A binder for this site on bacterial dipicolinate synthase subunit B has to cover hydrophobic side chains on helices and loops while accommodating the arginines, glutamines and exposed backbone among them. Burying nonpolar surface is usually rewarding, but burying a polar group without a partner has a cost.

Target sequence: MIGYAICGSFCTFKKSLEALGELISAGYDVQPIMSERAYSTDTRFFAAEDFRSRLREITKREIIHTVEDAEPLGPKRPLDALIIAPCTGNTLAKIARGITDTAVTMAAKAHLRCDRPLLIALASNDAMSQNLQNIASLITRRGVYLVPMRQDDPVGKPHSLVADMSMLGDSLAAMKNGQQLRPLFLEPKG

Starting binder, a 66-residue minibinder with two helices: MSKDKDKDEKKRKKLKKKIKKKIEEIIKLLKLHDQDGSGDPKELQKAKRELFKAIDVVIDQRKDDN

Structure prediction before any mutation:
């Protein structure tokens, strides 16, 4: 069972669903998890209920979206791996500091306490800042892995850092062998 | 804990200091860019590459702990 957690980086939701669909096609059994903001917020990208319905359809499971329902995902309902895609900069910072005030941060803490691997697909508009400390802190921890990432617009959005969601499946496969997929920092596409 | 693990821990601490310095350099260059566009884009790209190179080496040392 793979946990698939989604945070409120709404512009990446379509690519996140595509990466999830590829995992399902590869035969993974997936438990969906959402931060409350991702779960309940209507945006220009998705109405919240449309996104939730799509996620239930793809995974054939109810969505874990409360701290109480996420807490058992450690020793009581263990996951083989946990993916956070997308992971916001705020969620990454909370995980680095041990804060567990959302379903996603609670699942991450419970999962890592069981010495099980965590894969993070970052999507942050403010990563190239003091938040680089959080990235460095987490990737140097045993059991934490990142999907390779780039700046899509390094001139126009010089603070942004976003995982390449097309590499999520390869990152999961590498992580299952204890390997970080590289290079971690990708060249811009254009 | 072997002597090789002690050497690796000292290397990791040195690399973490290098990572901190590169992060500070990137923040400085971005402040110059944000203020008036005066930051050198080539220096910024070099600092980014060097940061992630240093991170990659720390990751390699983490895996050698197995």
């Amino acid at each position: 069972m793979i946990g698939y957690a989604i945070c409120g980086s709404f512009c990446t939701f379509k690519k996140s669903l595509e990466a999830l669909g590829e995992l399902i096609s590869a035969g993974y059994d997936v438990q969906p998890i959402m931060s409350e903001r991702a779960y309940s917020t209507d945006t220009r990208f998705f109405a919240a209920e449309d996104f939730r319905s799509r996620l239930r359809e793809i995974t054939k499971r109810e969505i874990i979206h409360t701290v109480e329902d996420a807490e058992p995902l450690g020793p009581k309902r263990p996951l083989d791996a946990l993916i956070i895609a997308p992971c916001t900069g705020n969620t990454l910072a909370k995980i680095a500091r041990g804060i567990t005030d959302t379903a996603v941060t609670m699942a991450a803490k419970a999962h890592l306490r069981c010495d099980r691997p965590l894969l993070i697909a970052l999507a942050s508009n403010d990563a190239m800042s003091q938040n680089l400390q959080n990235i460095a802190s987490l990737i140097t921890r045993r059991g934490v892995y990142l999907v390779p990432m780039r700046q899509d617009d390094p001139v126009g959005k010089p603070h942004s850092l976003v995982a390449d969601m097309s590499m999520l499946g390869d990152s999961l496969a590498a992580m299952k062998n204890g390997q970080q997929l590289r290079p971690l920092f990708l060249e811009p596409k254009g | 804990m072997s002597k090789d693990k002690d050497k690796d821990e000292k290397k990791r601490k040195k690399l973490k200091k290098k990572i901190k310095k590169k992060i500070e350099e990137i923040i400085k260059l971005l402040k110059l860019h944000d203020q008036d566009g005066s930051g050198d884009p080539k220096e910024l790209q070099k600092a980014k590459r060097e940061l992630f190179k240093a991170i990659d080496v720390v990751i390699d040392q983490r895996k050698d702990d197995n």

Every structure and effect described here is computed, and none comes from a binding measurement. Each round makes changes to the binder, starting from the best design so far, and is judged against that design.

## Round 1: F52L and R62S

Both positions lie on the binder's second helix. F52 rests against target L184 and F185, while R62 hydrogen-bonds to the backbone of target I139, R141 and V144.

The pair is predicted to impair binding severely and is discarded. The variant cannot be placed reliably on the target. A smaller hydrophobic side chain and the loss of arginine's reach could each contribute, but this round cannot separate them.

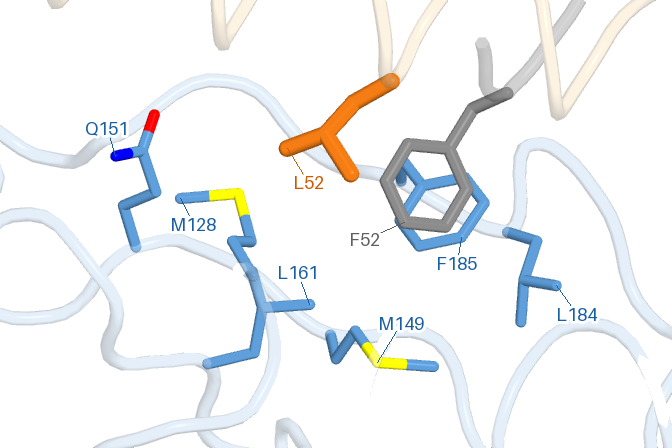
F52L is shown with the old side chain in gray, the new one in orange, and target residues including L184 and F185 in blue. Throughout, dashed lines are the polar contacts of just the one model drawn; the text follows the consensus of the predictions, so the two can differ.

## Round 2: L51F

L51, on the binder's second helix, touches target L132. Phenylalanine here is computed to be favorable, and L51F is carried forward.

The ring meets the same leucine. Elsewhere, binder H33 and K48 gain hydrogen bonds to the backbone of target V155 and P158, respectively. The larger side chain probably covers L132 more fully and may adjust how the helices sit.

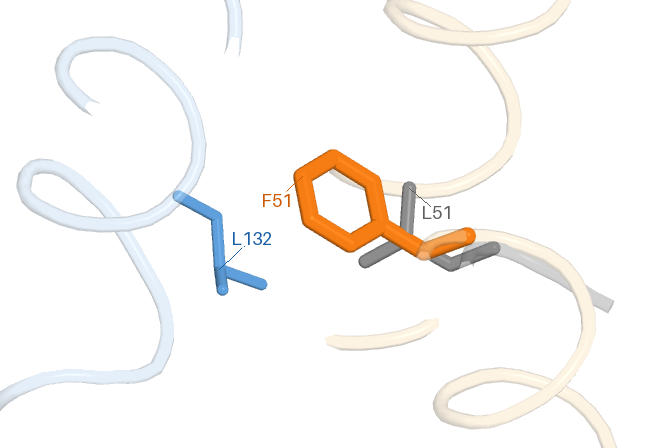
L51F is shown beside target L132.

## Round 3: F52L and V58I

Binder F52 now contacts target M149 and F185, and V58, farther along the same helix, lies against target I139 and T140.

By the model, this variant is far less likely to bind, and it is dropped. No dependable arrangement of the complex emerges. F52L is common to this round and round 1, which suggests that the aromatic ring matters, although the change is not tested alone.

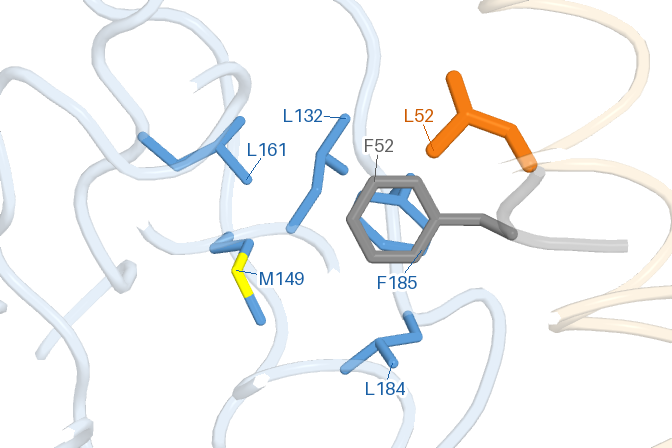
F52L is shown among target L132, M149, L161, L184 and F185.

## Round 4: R62A and K63R

Near the end of the second helix, binder R62 bonds to the backbone of target I139, R141 and V144, while K63 only grazes target G178 and Q179.

The calculation disfavors the pair, so neither change is kept. A62 has no lasting contact, and R63 merely brushes target Y145, G178 and Q180. The lost hydrogen bonds are the likely cost, and an arginine one position along does not appear to replace them.

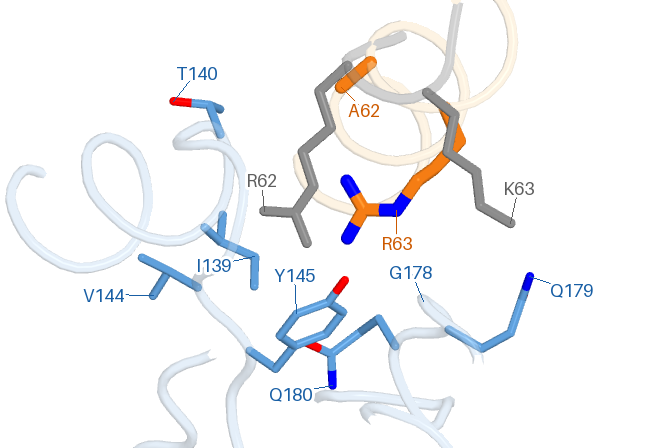
R62A and K63R are shown with target residues including I139, V144, Y145, G178 and Q180.

## Round 5: K63T

Binder K63, in glancing contact with target G178 and Q179, now changes alone. Predicted binding is essentially unchanged, and lysine stays.

Threonine makes no persistent contact, though binder D65 gains a backbone hydrogen bond with target R142. The lysine seems to contribute little.

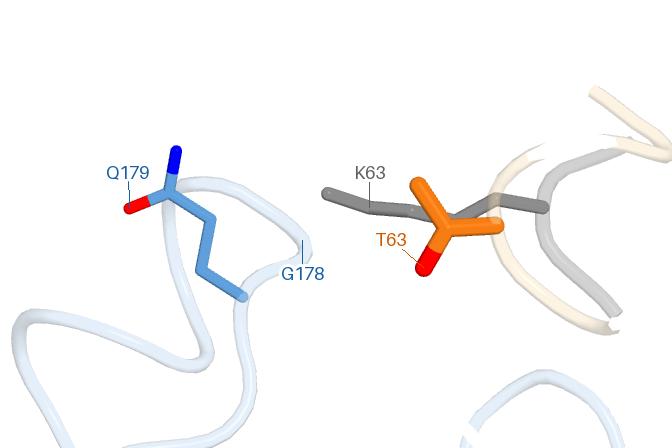
K63T is shown near target G178 and Q179.

## Round 6: D56G and K63D

On the binder's second helix, D56 forms a salt bridge with target R182, and K63 skims target G178 and Q179. Together the changes are predicted to improve binding, and both join L51F.

G56 makes a backbone hydrogen bond with target R182, and D63 lightly meets target G178. Binder F52 gains target L161, and binder I55 gains target L184. Removing the side chain at 56 may allow a closer approach, while aspartate at 63 may suit the arginine-rich surroundings. Neither change can be credited alone.

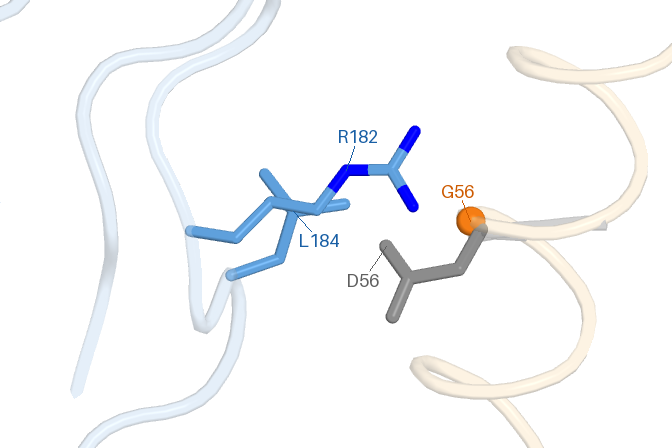
D56G is shown with target R182 and L184.

## Round 7: D34L and R62Y

D34, on the binder's first helix, hydrogen-bonds to target H159. Binder R62 bonds to the target backbone and lies along target T140, R141 and R142.

This combination is computed to be strongly unfavorable and is rejected. The model finds no trustworthy placement for it. Leucine cannot supply aspartate's hydrogen bond, and tyrosine cannot reproduce arginine's array of donors, so either loss could be responsible.

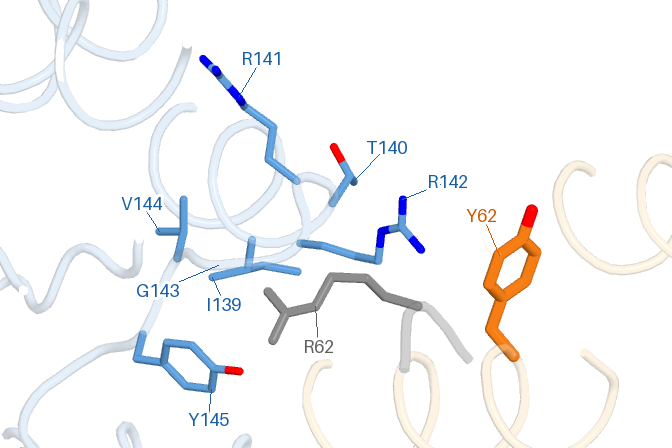
R62Y, laid onto the earlier design's pose, is shown with target I139 through Y145.

## Round 8: K48I

K48, on the binder's second helix, hydrogen-bonds to target Q151 and touches target F185. The calculation favors isoleucine, and K48I enters the best design so far.

I48 gives up the hydrogen bond but nestles among target M128, Q151 and F185. Binder P41, L44 and Q45 also gain contacts with target V155, P158 and P154, respectively. A nonpolar side chain plausibly fits between methionine and phenylalanine without the cost of partly burying a charge.

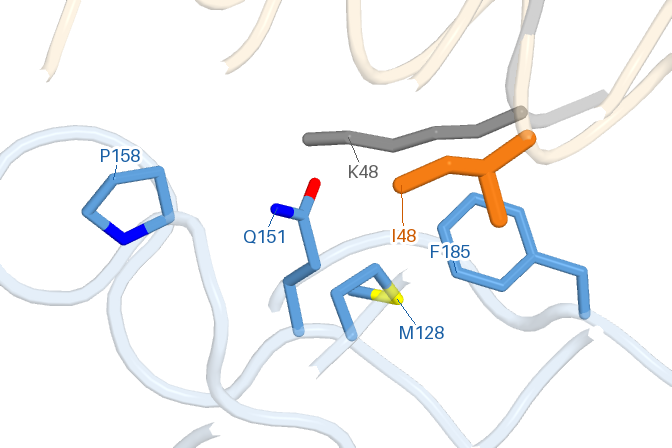
K48I is shown among target M128, Q151, P158 and F185.

## Round 9: I48E and F52W

Binder I48 contacts target M128, Q151 and F185. One turn away, F52 occupies a pocket formed by target L132, I135, M149, L161, L184 and F185.

The variant is less likely to bind, by the model, and is set aside. E48 retains only target M128, while W52 keeps the pocket contacts except L132. Binder P41 and L44 lose their hold on the target loop. A charge in a nonpolar setting is a likely cause, though tryptophan's bulk may also matter.

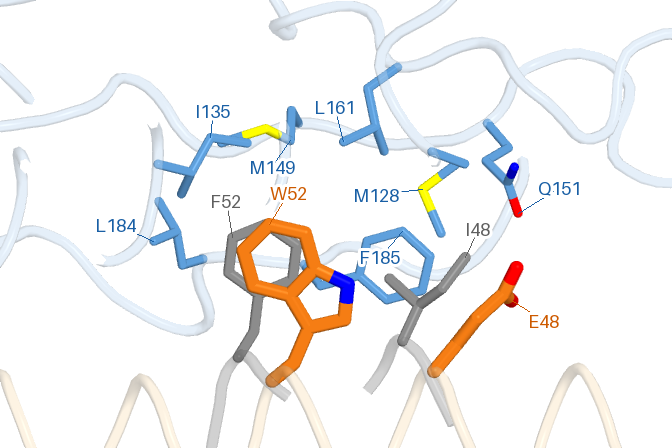
I48E and F52W are shown with target residues including M128, I135, Q151 and F185.

## Round 10: D8L and Q35A

Neither D8 nor Q35, both on the binder's first helix, has a stable contact with the target. The changes are computed to be neutral and are not retained. The new side chains also stay clear of the target, which probably explains the result.

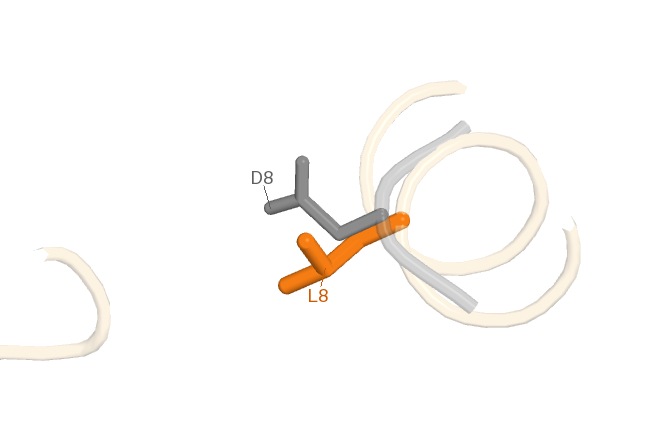
D8L is shown with no target residue close enough to draw.

## Round 11: I59A

I59, on the binder's second helix, lies against target I139 and Q180. Alanine is predicted to impair binding greatly, so isoleucine remains.

A59 reaches only target I139. Binder F52 also loses target L132, and binder R62 loses its backbone hydrogen bond with target R142. Isoleucine's bulk appears both to fill space and to help seat the rest of the helix.

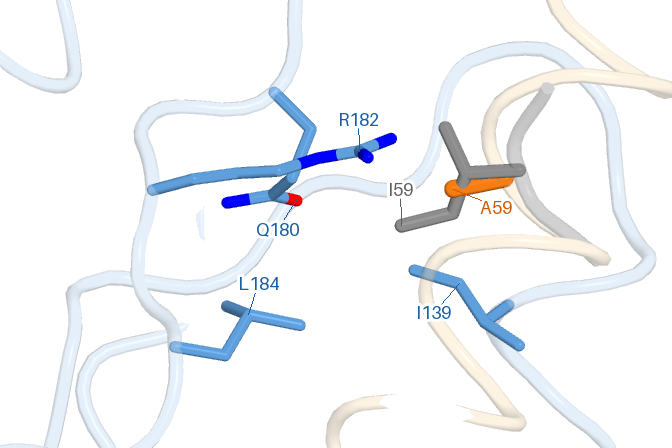
I59A is shown with target I139, Q180, R182 and L184.

## Round 12: D60E

Binder D60, on the second helix, forms a salt bridge with target R182. Lengthening it by a methylene group is computed to be unfavorable, and aspartate is kept.

E60 preserves the salt bridge. Binder F51 loses target A136 and binder V58 loses target T140, but other contacts appear, so the contacts give no clear explanation. The longer side chain may shift the helix.

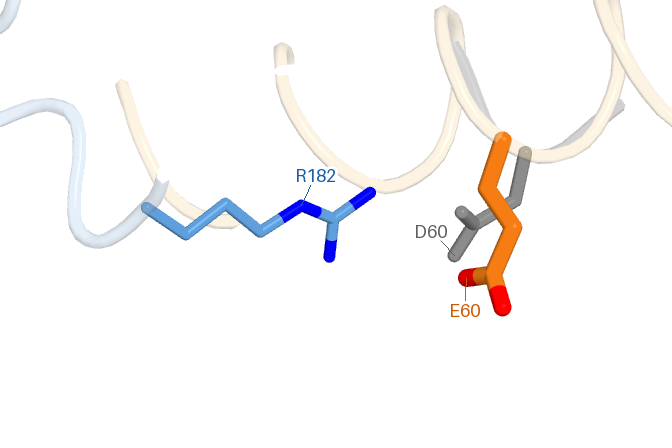
D60E is shown beside target R182.

## Round 13: E24P and D60E

Binder E24, on the first helix, has no regular target partner, while D60 pairs with target R182. The calculation disfavors this variant, and it is discarded.

P24 stays off the target, and E60 again keeps the salt bridge. Proline can disrupt a helix, but D60E is already predicted to impair binding alone, so any cost of proline is unresolved.

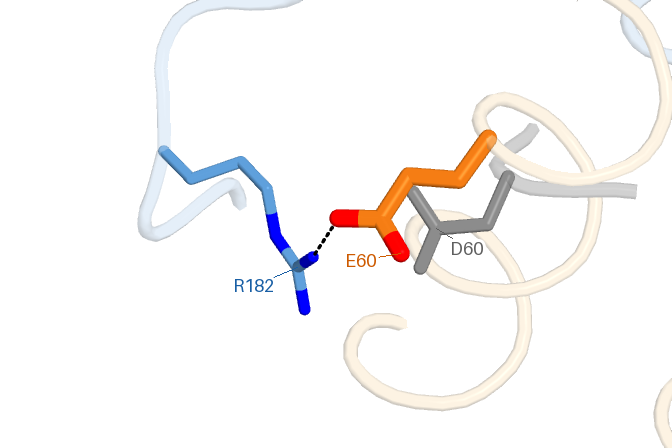
D60E is shown with target R182 in the double variant.

## Round 14: E50Q

E50 sits on the binder's second helix without steadily touching the target. Removing its charge leaves predicted binding about the same, and the change is not adopted. Q50 likewise finds no partner, suggesting that this charge matters little to the interface.

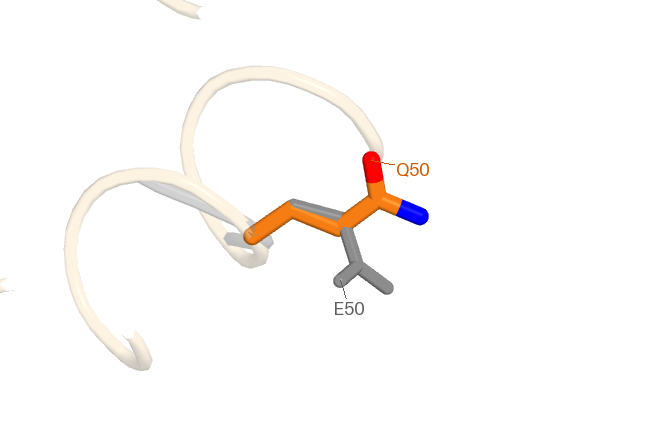
E50Q is shown with no target residue within drawing distance.

## Round 15: I19M

I19, on the binder's first helix, only just reaches target A136. With methionine the design is less likely to bind, by the model, so isoleucine stays.

M19 makes fuller contact with target A136, and binder I55 gains target I135. These gains do not explain the outcome. Methionine's flexibility, or poorer packing between the binder's own helices, might outweigh them.

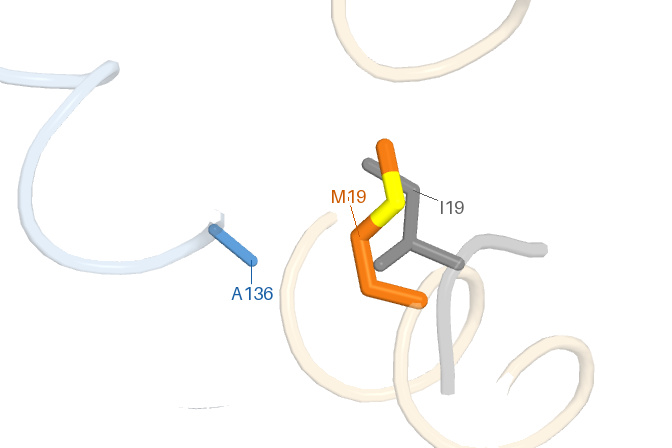
I19M is shown beside target A136.

## Round 16: L30Y and I55V

Binder L30, on the first helix, touches target M128, P158 and H159. I55, on the second, touches target A136, I139 and L184. The pair is predicted to impair binding and is not kept.

Y30 has the same partners as leucine, but V55 loses target A136, and binder D34 loses its hydrogen bond to target H159. Tyrosine may crowd the target loop, or valine may leave a gap.

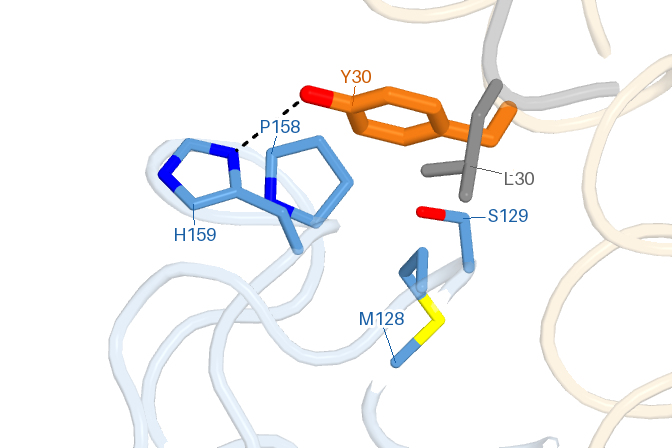
L30Y is shown with target M128, S129, P158 and H159.

## What the target wants

The best design overall carries K48I, L51F, D56G and K63D. By the model it is far more likely to bind than the starting design, and its interface is predicted with confidence.

Final sequence: MSKDKDKDEKKRKKLKKKIKKKIEEIIKLLKLHDQDGSGDPKELQKAIREFFKAIGVVIDQRDDDN

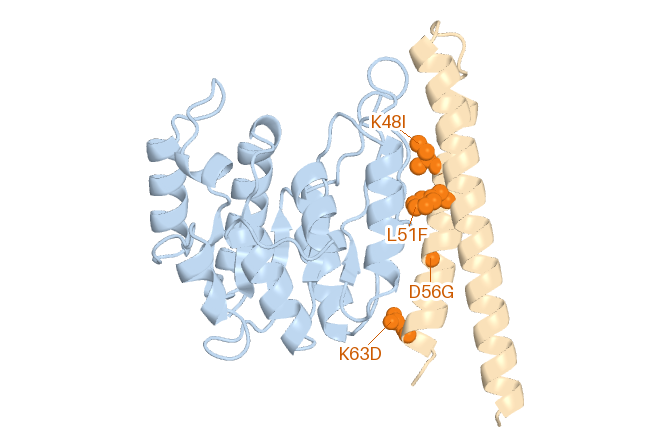
The whole final complex is shown with the target in pale blue, the binder in pale orange, and the side chains that differ from the start as orange spheres.

The predictions favor a continuous hydrophobic face on the binder's second helix. It has isoleucine at 48 against target M128 and F185, phenylalanine at 51 over target L132, and isoleucine at 59 against target I139 and Q180. Single changes support each of these. Paired changes also point, less directly, to phenylalanine at 52 in the hydrophobic pocket, isoleucine at 55 and leucine at 30 on the first helix.

Around this face, the predictions favor arginine at 62 to bond with the target backbone, the shorter acid aspartate at 60 to pair with target R182, and glycine at 56 combined with aspartate at 63. Binder D34 retains its hydrogen bond to target H159, though its separate value is untested.

The calculations argue against shrinking binder I59, lengthening D60 or placing methionine at 19 and, with less certainty, against replacing F52 or R62 or putting an acid at 48. On this surface, an added contact or a preserved salt bridge does not by itself improve predicted binding.